Q: What is the target, and where is its site?

A: It is a glycosyltransferase 2-like domain-containing protein from Candidatus Altarchaeales, possibly just one domain. The site spans helices, strands and loops.

Q: The target sequence is: MDKKISIIIPAYNEEKYIETTLSKLKEIKNREYENLEILVVENGSTDMTYEISKRYADADKNFKAFHLGKASAAIATNFGAKQATGEILMDTYTF

The starting antibody Fv, numbered sequentially along each chain, is: VH: EVQLQQSGPDLVKPGASVKISCKTSGYNFIFTTIHWVKQSHGKSLEWIGGILPVLDRISYNQKFKDKATMTVDKSSSTGYMELRSLTSEDSAVYYCTRSGLGKYGSLSFHYWGQGTLVTVSS VL: DIQMTQTTSSLSASLGDRVTITCSASQGIYGYLNWYQQKPDGTVKLLIYYASKLQSGVPSRFSGSGSGTDYSLTISNLEPEDIATYYCQQTASLPFTFGGGTKLEIK

Computed backbone of the complex, before any changes:
């Protein structure tokens, strides 16, 4: 049985890129690694970052979206780690 | 057990290209970053770039952007780095390495290949 | 780019010694500092990540400390197998950068 992987995505003003990331992860979950949890932790965006992320969470229970007030990337990552249910936590990188 | 196996050493002529492979076993290939590191003789380590297979995200050290091209083959769990327009300055040992998992592990180079010696002849 | 400096390029010590290798960054790196060991045969392995976290399988005589710009690696009971070059690395900012290395020799 594949171990559950939780992917934590701290997000700030990423409206131009976040949907590409989430759609790719949805494809991976559907085709390659089913036991996947995706947690987007939005931390004070002024654009559509949270709304896009919430759309994915509303449509697929493997996706979760959280909206923090103004916070650092570190605070958002720690929040996501506390919410995660997977045996393996994967933090996104700054690339 | 995680193992990274690199292709063997290459002796190449100036102006040619070389493509180094890095096969990963014992690890989930797509969720961790593959990094490439250069070590010239008697010198420190230089980060060339990294590629995250699950997202097809690539970042190059600007110093190497016109020298190196990184790719992956997800079906064979193999990463590649091609070095082009070789000169004597490209003679070095090249390492592939894989990041760990988790908040702190994803930003560290947990697993290292054995290194590939590239020698550019005169 | 963040410059990583290991001011001691070579260090000699006796078996059983406590050895400290230092590393400084040109700006704060928030603990995103790793230590690697490179054996004479070229083999590289991670010792310490995030300034002070010990990698699995690494002997407990290795420890890391530091914050801000100043970091250190300590070997508390030097053994013959610790002959190697030690590199620090920051991963706080791209491009990731390494220190120049500290070669450890046993008298």
């Amino acid at each position: 049985m594949d171990k559950k992987i939780s992917i934590i995505i701290p997000a700030y003003n990423e409206e131009k890129y976040i949907e590409t990331t989430l759609s790719k992860l949805k494809e991976i979950k559907n085709r390659e690694y089913e036991n996947l949890e995706i947690l987007v932790v939005e931390n004070g965006s002024t654009d559509m970052t949270y709304e896009i992320s919430k759309r994915y969470a509303d449509a697929d229970k493997n996706f979760k979206a959280f909206h923090l007030g103004k916070a650092s990337a570190a605070i958002a990552t720690n929040f996501g780690a506390k919410q995660a249910t997977g045996e393996i936590l994967m933090d996104t990188y700054t690339f | 057990e995680v193992q990274l196996q690199q292709s063997g050493p290459d002796l190449v002529k100036p102006g040619a290209s070389v493509k180094i492979s890095c096969k990963t076993s014992g690890y989930n290939f797509i969720f961790t970053t593959i990094h490439w590191v250069k070590q010239s003789h008697g010198k420190s380590l230089e980060w060339i770039g990294g590629i995250l297979p699950v997202l097809d995200r690539i970042s190059y050290n600007q110093k190497f952007k016109d020298k190196a091209t990184m790719t992956v083959d997800k079906s064979s769990s193999t990463g590649y780095m091609e070095l082009r327009s070789l000169t004597s300055e490209d003679s070095a040992v090249y390492y592939c390495t894989r990041s760990g998992l988790g908040k702190y592990g994803s930003l560290s180079f947990h697993y290292w290949g054995q290194g590939t010696l590239v020698t550019v002849s005169s | 780019d963040i410059q990583m400096t290991q001011t001691t390029s070579s260090l000699s010590a006796s078996l059983g010694d406590r050895v400290t290798i230092t590393c400084s960054a040109s700006q704060g790196i928030y603990g995103y500092l790793n230590w690697y060991q490179q054996k004479p045969d070229g083999t590289v392995k991670l010792l310490i990540y995030y300034a002070s976290k010990l990698q699995s399988g690494v002997p407990s005589r290795f420890s890391g400390s530091g914050s801000g710009t100043d970091y250190s690696l300590t070997i508390s009971n030097l053994e013959p197998e610790d002959i190697a070059t030690y590199y620090c690395q920051q991963t706080a900012s791209l491009p990731f950068t390494f220190g120049g290395g500290t070669k450890l020799e046993i008298k």

How certain are the results?

A: All structures and binding effects here are computed, and would take experiments to confirm.

Q: VH Val54, in CDR-H2, rests against target Ile28. What does Val54 to Ile do?

A: Predicted affinity is about the same, so valine stays. Isoleucine also reaches target Leu25, without evident benefit.

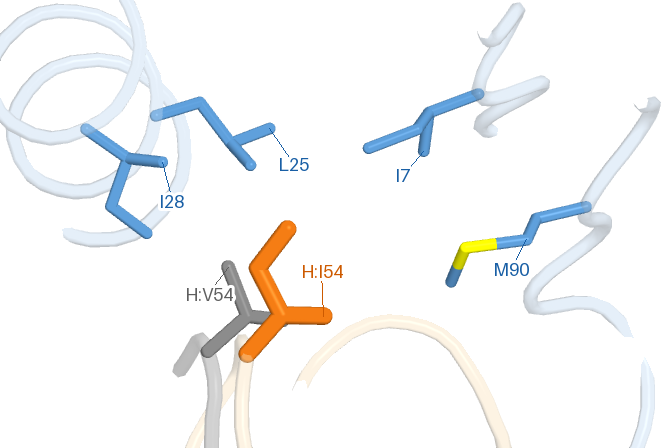
VH Val54 to Ile near target Leu25 and Ile28, with the old side chain gray, the new one orange and target residues blue. The close-ups each come from a single predicted structure, whose polar contacts are dashed; only those that persist from model to model count as bonds in the text.

Q: VH Asp56 forms a salt bridge with target Lys24. What about Asp56 to Tyr?

A: The prediction is level, and aspartate is retained. Tyrosine finds no lasting contact, which suggests the bridge contributes little.

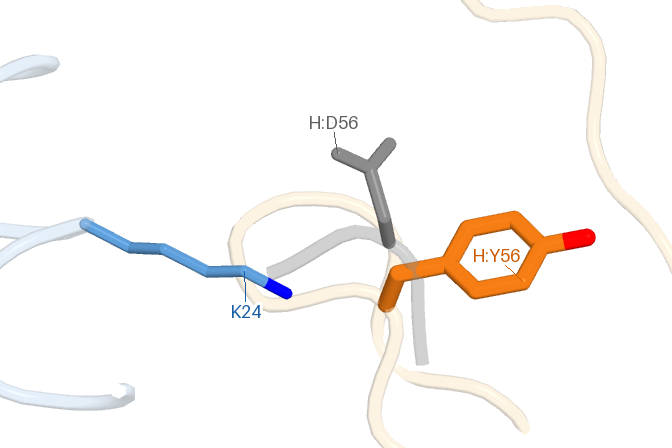
VH Asp56 to Tyr beside target Lys24.

Q: VH Asn28 grazes target Tyr33, and VL Leu94 grazes target Thr94. What if Asn28 to Asp comes with Leu94 to Met?

A: No real change is computed, and neither is kept. The variant's placement on the target is too uncertain to interpret.

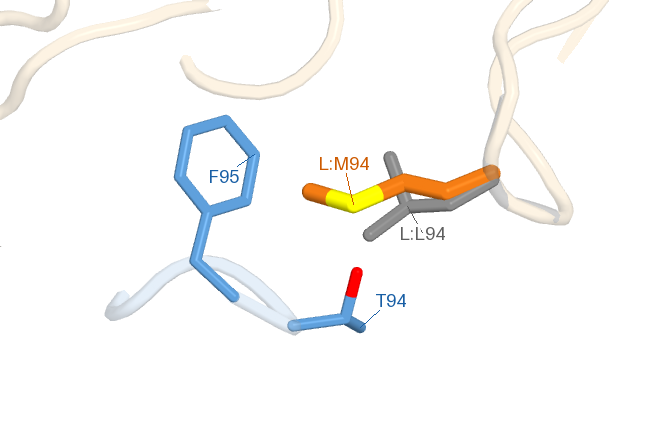
VL Leu94 to Met, overlaid on the earlier pose, near target Thr94 and Phe95.

Q: And VL Phe96 to Asp, at a CDR-L3 position with no stable target contact?

A: It ties in the prediction, leaving the starting design as the running best. The pose is again unreliable, so aspartate's contacts are unknown.

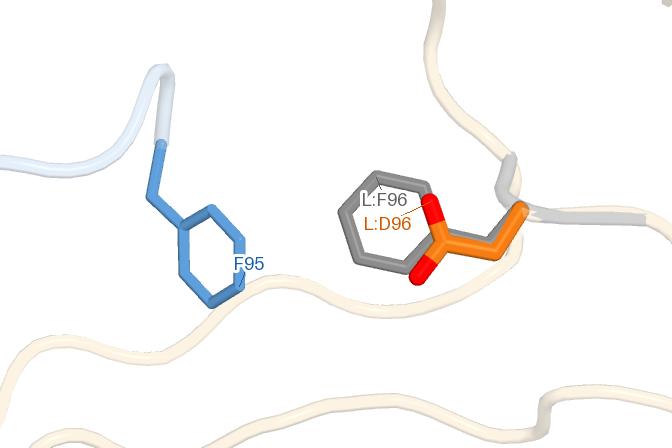
VL Phe96 to Asp, overlaid on the earlier pose, near target Phe95.

Q: VH Leu107, in CDR-H3, also lacks a stable contact. How does Leu107 to Arg fare?

A: It is predicted to bind better and becomes the running best. Arginine forms a salt bridge with target Asp91, hydrogen-bonds to Thr77 and lies against Tyr93. Its long, charged side chain probably satisfies polar groups that leucine cannot. VH Lys103, VH Ser106 and VL Tyr30 also gain packing.

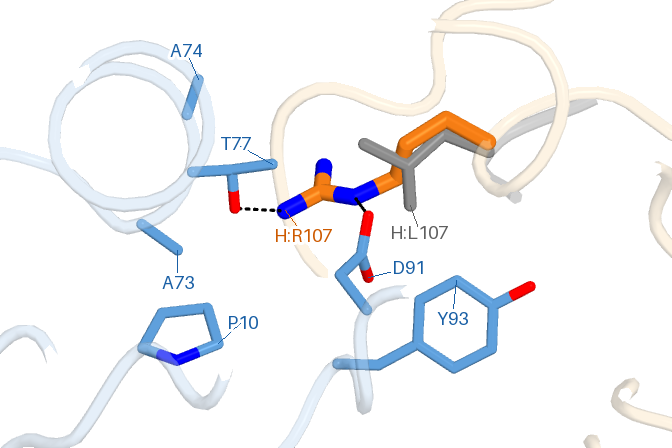
VH Leu107 to Arg near target Thr77, Asp91 and Tyr93, with the old binder overlaid on the new pose.

Q: VH Leu52 touches target Met90 and Thr92, while VH Leu55 touches target Thr21, Leu25 and Thr92. What about Leu52 to Tyr with Leu55 to Ile?

A: Predicted binding hardly moves, so both leucines remain. Isoleucine keeps the same partners, whereas tyrosine only brushes target Asp91. Their separate effects are unknown.

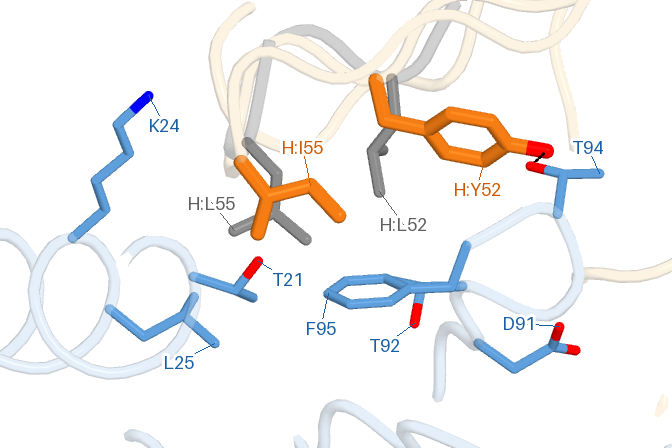
VH Leu52 to Tyr and Leu55 to Ile near target Thr21, Leu25, Asp91 and Thr92.

Q: VL Tyr32, in CDR-L1, sits against target Ala74 and Asn78, hydrogen-bonding to the latter. What does Tyr32 to Phe do?

A: It comes out ahead in the prediction and is carried forward. The ring loses the hydrogen bond but keeps both neighbors and adds target Thr77, so this helix may suit a plain aromatic ring. Changes elsewhere could also contribute: VH Leu101 replaces VH Gly102 in backbone pairing with target Leu89, and VH Lys103 hydrogen-bonds to the backbone of target Ala81.

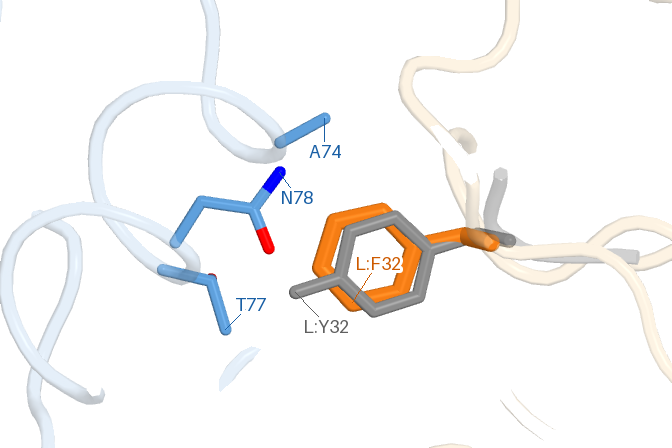
VL Tyr32 to Phe beside target Ala74, Thr77 and Asn78.

Q: VH Arg107 engages target Thr77, Asp91 and Tyr93. What happens with Arg107 to Thr?

A: That is a predicted loss, so arginine stays. Threonine only skims target Asp91 and Tyr93, probably lacking the reach and charge needed here. The backbone pairing of VH Leu101 also disappears.

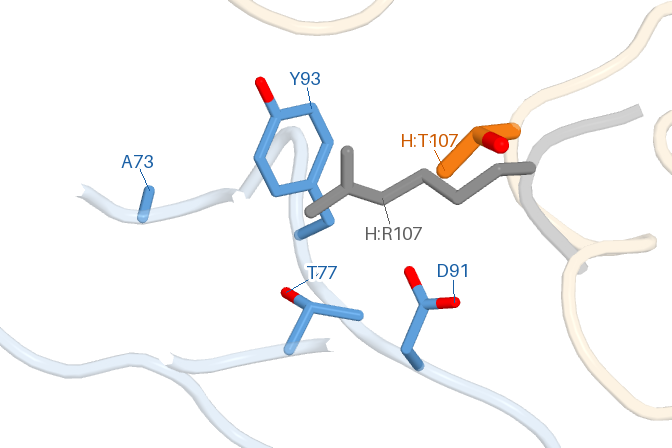
VH Arg107 to Thr near target Thr77, Asp91 and Tyr93.

Q: VH Ile30, in CDR-H1, makes glancing contact with target Glu32. What about Ile30 to Lys?

A: Predicted affinity is higher, and lysine joins the running best. It forms a salt bridge with that helical glutamate, so complementary charge is the likely reason. Among other shifts, VH His35 gains a hydrogen bond to target Tyr93, while VH Ser106 loses one to target Asp91.

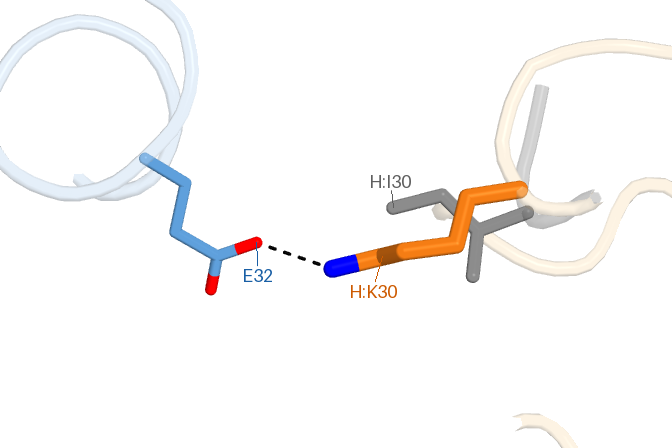
VH Ile30 to Lys beside target Glu32.

Q: VH Phe31 now contacts target Ile5 and Tyr33. VH Arg57 touches target Phe95 and hydrogen-bonds to the backbone of target Thr92. What about Phe31 to Trp with Arg57 to Gln?

A: The pair is computed to be neutral and is set aside. Tryptophan extends to target Ile28, Leu36 and Met90, and glutamine keeps the backbone bond but leaves Phe95. Broader contact need not raise predicted affinity.

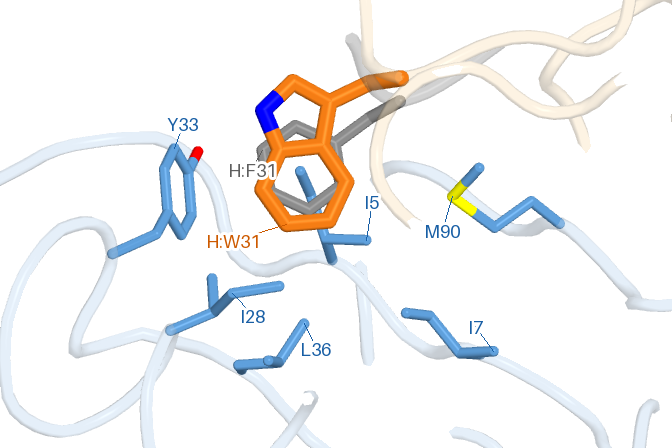
VH Phe31 to Trp among target Ile5, Ile28, Tyr33, Leu36 and Met90.

Q: And VH Arg57 to Leu alone, starting from those same contacts with target Thr92 and Phe95?

A: It is predicted to bind about equally, so the running best stands. Leucine leans on target Thr92 without the hydrogen bond, suggesting that neither that bond nor the charge is essential.

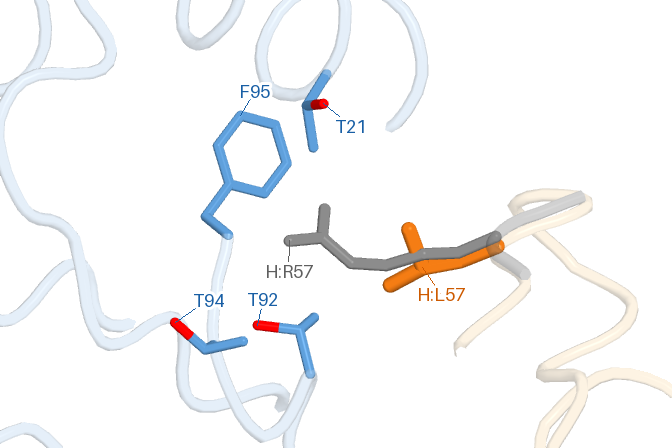
VH Arg57 to Leu near target Thr92 and Phe95.

Q: Besides its salt bridge to target Asp91, VH Arg107 now hydrogen-bonds to target Thr77 and the Tyr93 backbone. What does Arg107 to Lys do?

A: It comes out behind in the prediction and is dropped. Lysine preserves the salt bridge but loses those hydrogen bonds and the packing against target Tyr93. Charge alone seems insufficient: arginine's flat guanidinium group can engage several partners at once.

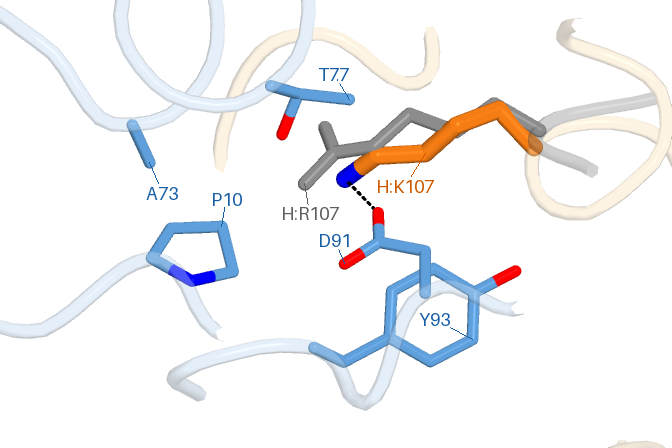
VH Arg107 to Lys near target Thr77, Asp91 and Tyr93.

Q: What about VH Phe31 to Leu, where the ring meets target Ile5 and Tyr33?

A: Predicted affinity is lower, and phenylalanine remains. Leucine touches target Tyr33 and Met90 but loses Ile5. Since the tryptophan variant holds level, this hydrophobic patch may prefer a large aromatic side chain.

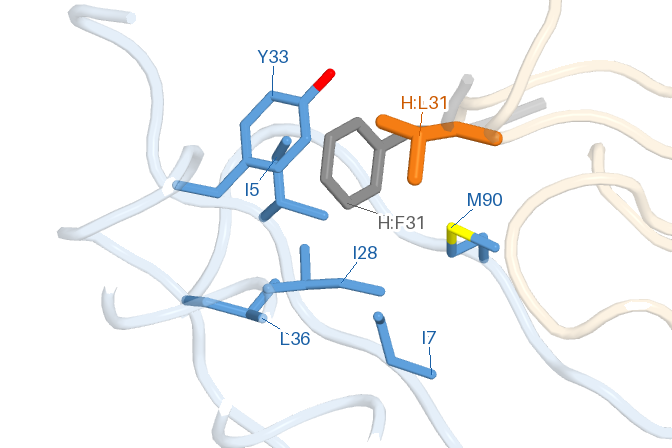
VH Phe31 to Leu among target Ile5, Tyr33 and Met90.

Q: VH Pro53, in CDR-H2, has no persistent contact, and VH Ser99, in CDR-H3, just grazes target Met90 and Tyr93. How does Pro53 to Ile with Ser99 to Pro fare?

A: Together they give a predicted gain, and both are adopted. Their own contacts do not explain it: isoleucine has no steady partner, and proline only brushes target Tyr93. Removing one proline and adding another may reshape the loops, but neither mutation can be credited alone. Elsewhere, VH Tyr27 gains contact with target Ile88, and VH Leu52 with target Thr92 and Phe95, while VH His35 loses its hydrogen bond.

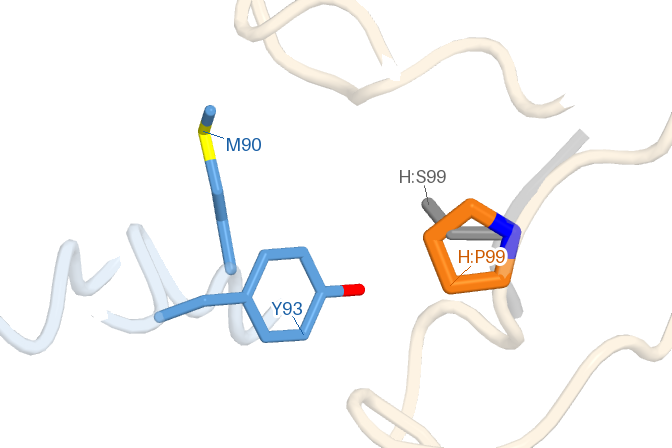
VH Ser99 to Pro near target Met90 and Tyr93.

Q: VH Ser106 lies against target Met90, and its backbone hydrogen-bonds to target Tyr93. What about Ser106 to Lys?

A: The mutation is computed to be unfavorable, so serine stays. Lysine spreads across target Ile8, Leu89, Met90 and Asp91, but the hydrogen bond is lost and no salt bridge appears. Fitting a long, charged side chain against these mostly nonpolar strand residues may be costly.

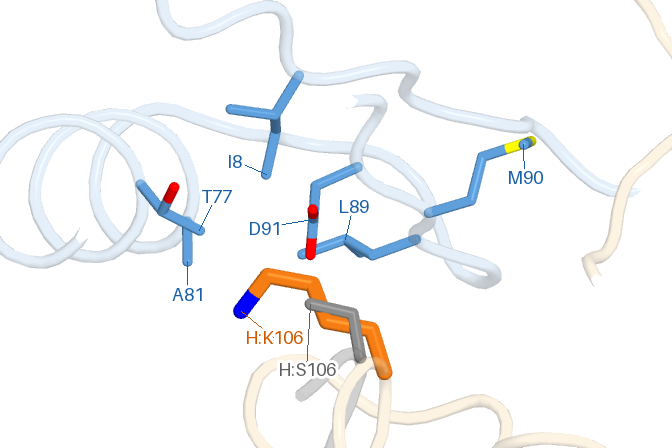
VH Ser106 to Lys near target Ile8, Leu89, Met90 and Asp91.

Q: Which design is best overall?

A: It combines VH Ile30 to Lys, Pro53 to Ile, Ser99 to Pro and Leu107 to Arg with VL Tyr32 to Phe. It is predicted to bind far better than the start, with a confidently modelled interface.

Its sequence is: VH: EVQLQQSGPDLVKPGASVKISCKTSGYNFKFTTIHWVKQSHGKSLEWIGGILIVLDRISYNQKFKDKATMTVDKSSSTGYMELRSLTSEDSAVYYCTRPGLGKYGSRSFHYWGQGTLVTVSS VL: DIQMTQTTSSLSASLGDRVTITCSASQGIYGFLNWYQQKPDGTVKLLIYYASKLQSGVPSRFSGSGSGTDYSLTISNLEPEDIATYYCQQTASLPFTFGGGTKLEIK

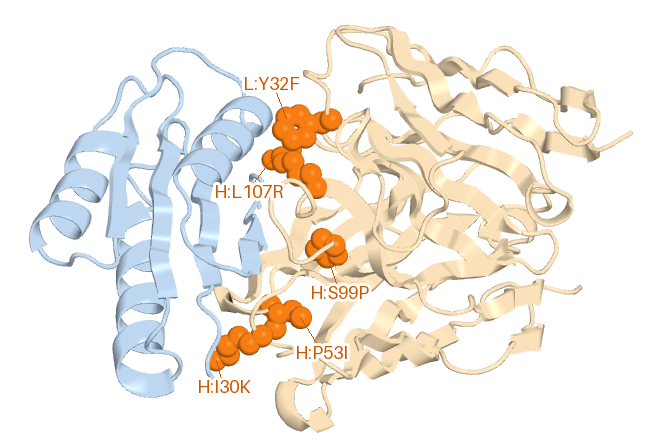
The final complex, with the target pale blue, the binder pale orange and the mutated side chains as orange spheres.

Q: What does this target want from a binder?

A: The predictions favor positive charges placed against particular acids: arginine at VH 107 for target Asp91 and nearby Thr77 and Tyr93, and lysine at VH 30 for target Glu32. They favor an aromatic ring at VH 31 for the patch around target Ile5 and Tyr33, and phenylalanine at VL 32 against the helix bearing target Ala74 and Asn78. VH Ile53 and Pro99 are supported only as a pair. In the model, CDR-H3 also pairs its backbone with target Leu89, while nonpolar CDR-H2 residues cover target Leu25 and Phe95.

The predictions argue against threonine or lysine at VH 107, leucine at VH 31 and lysine at VH 106, and show no advantage for the variants at VH 52 and 54 to 57.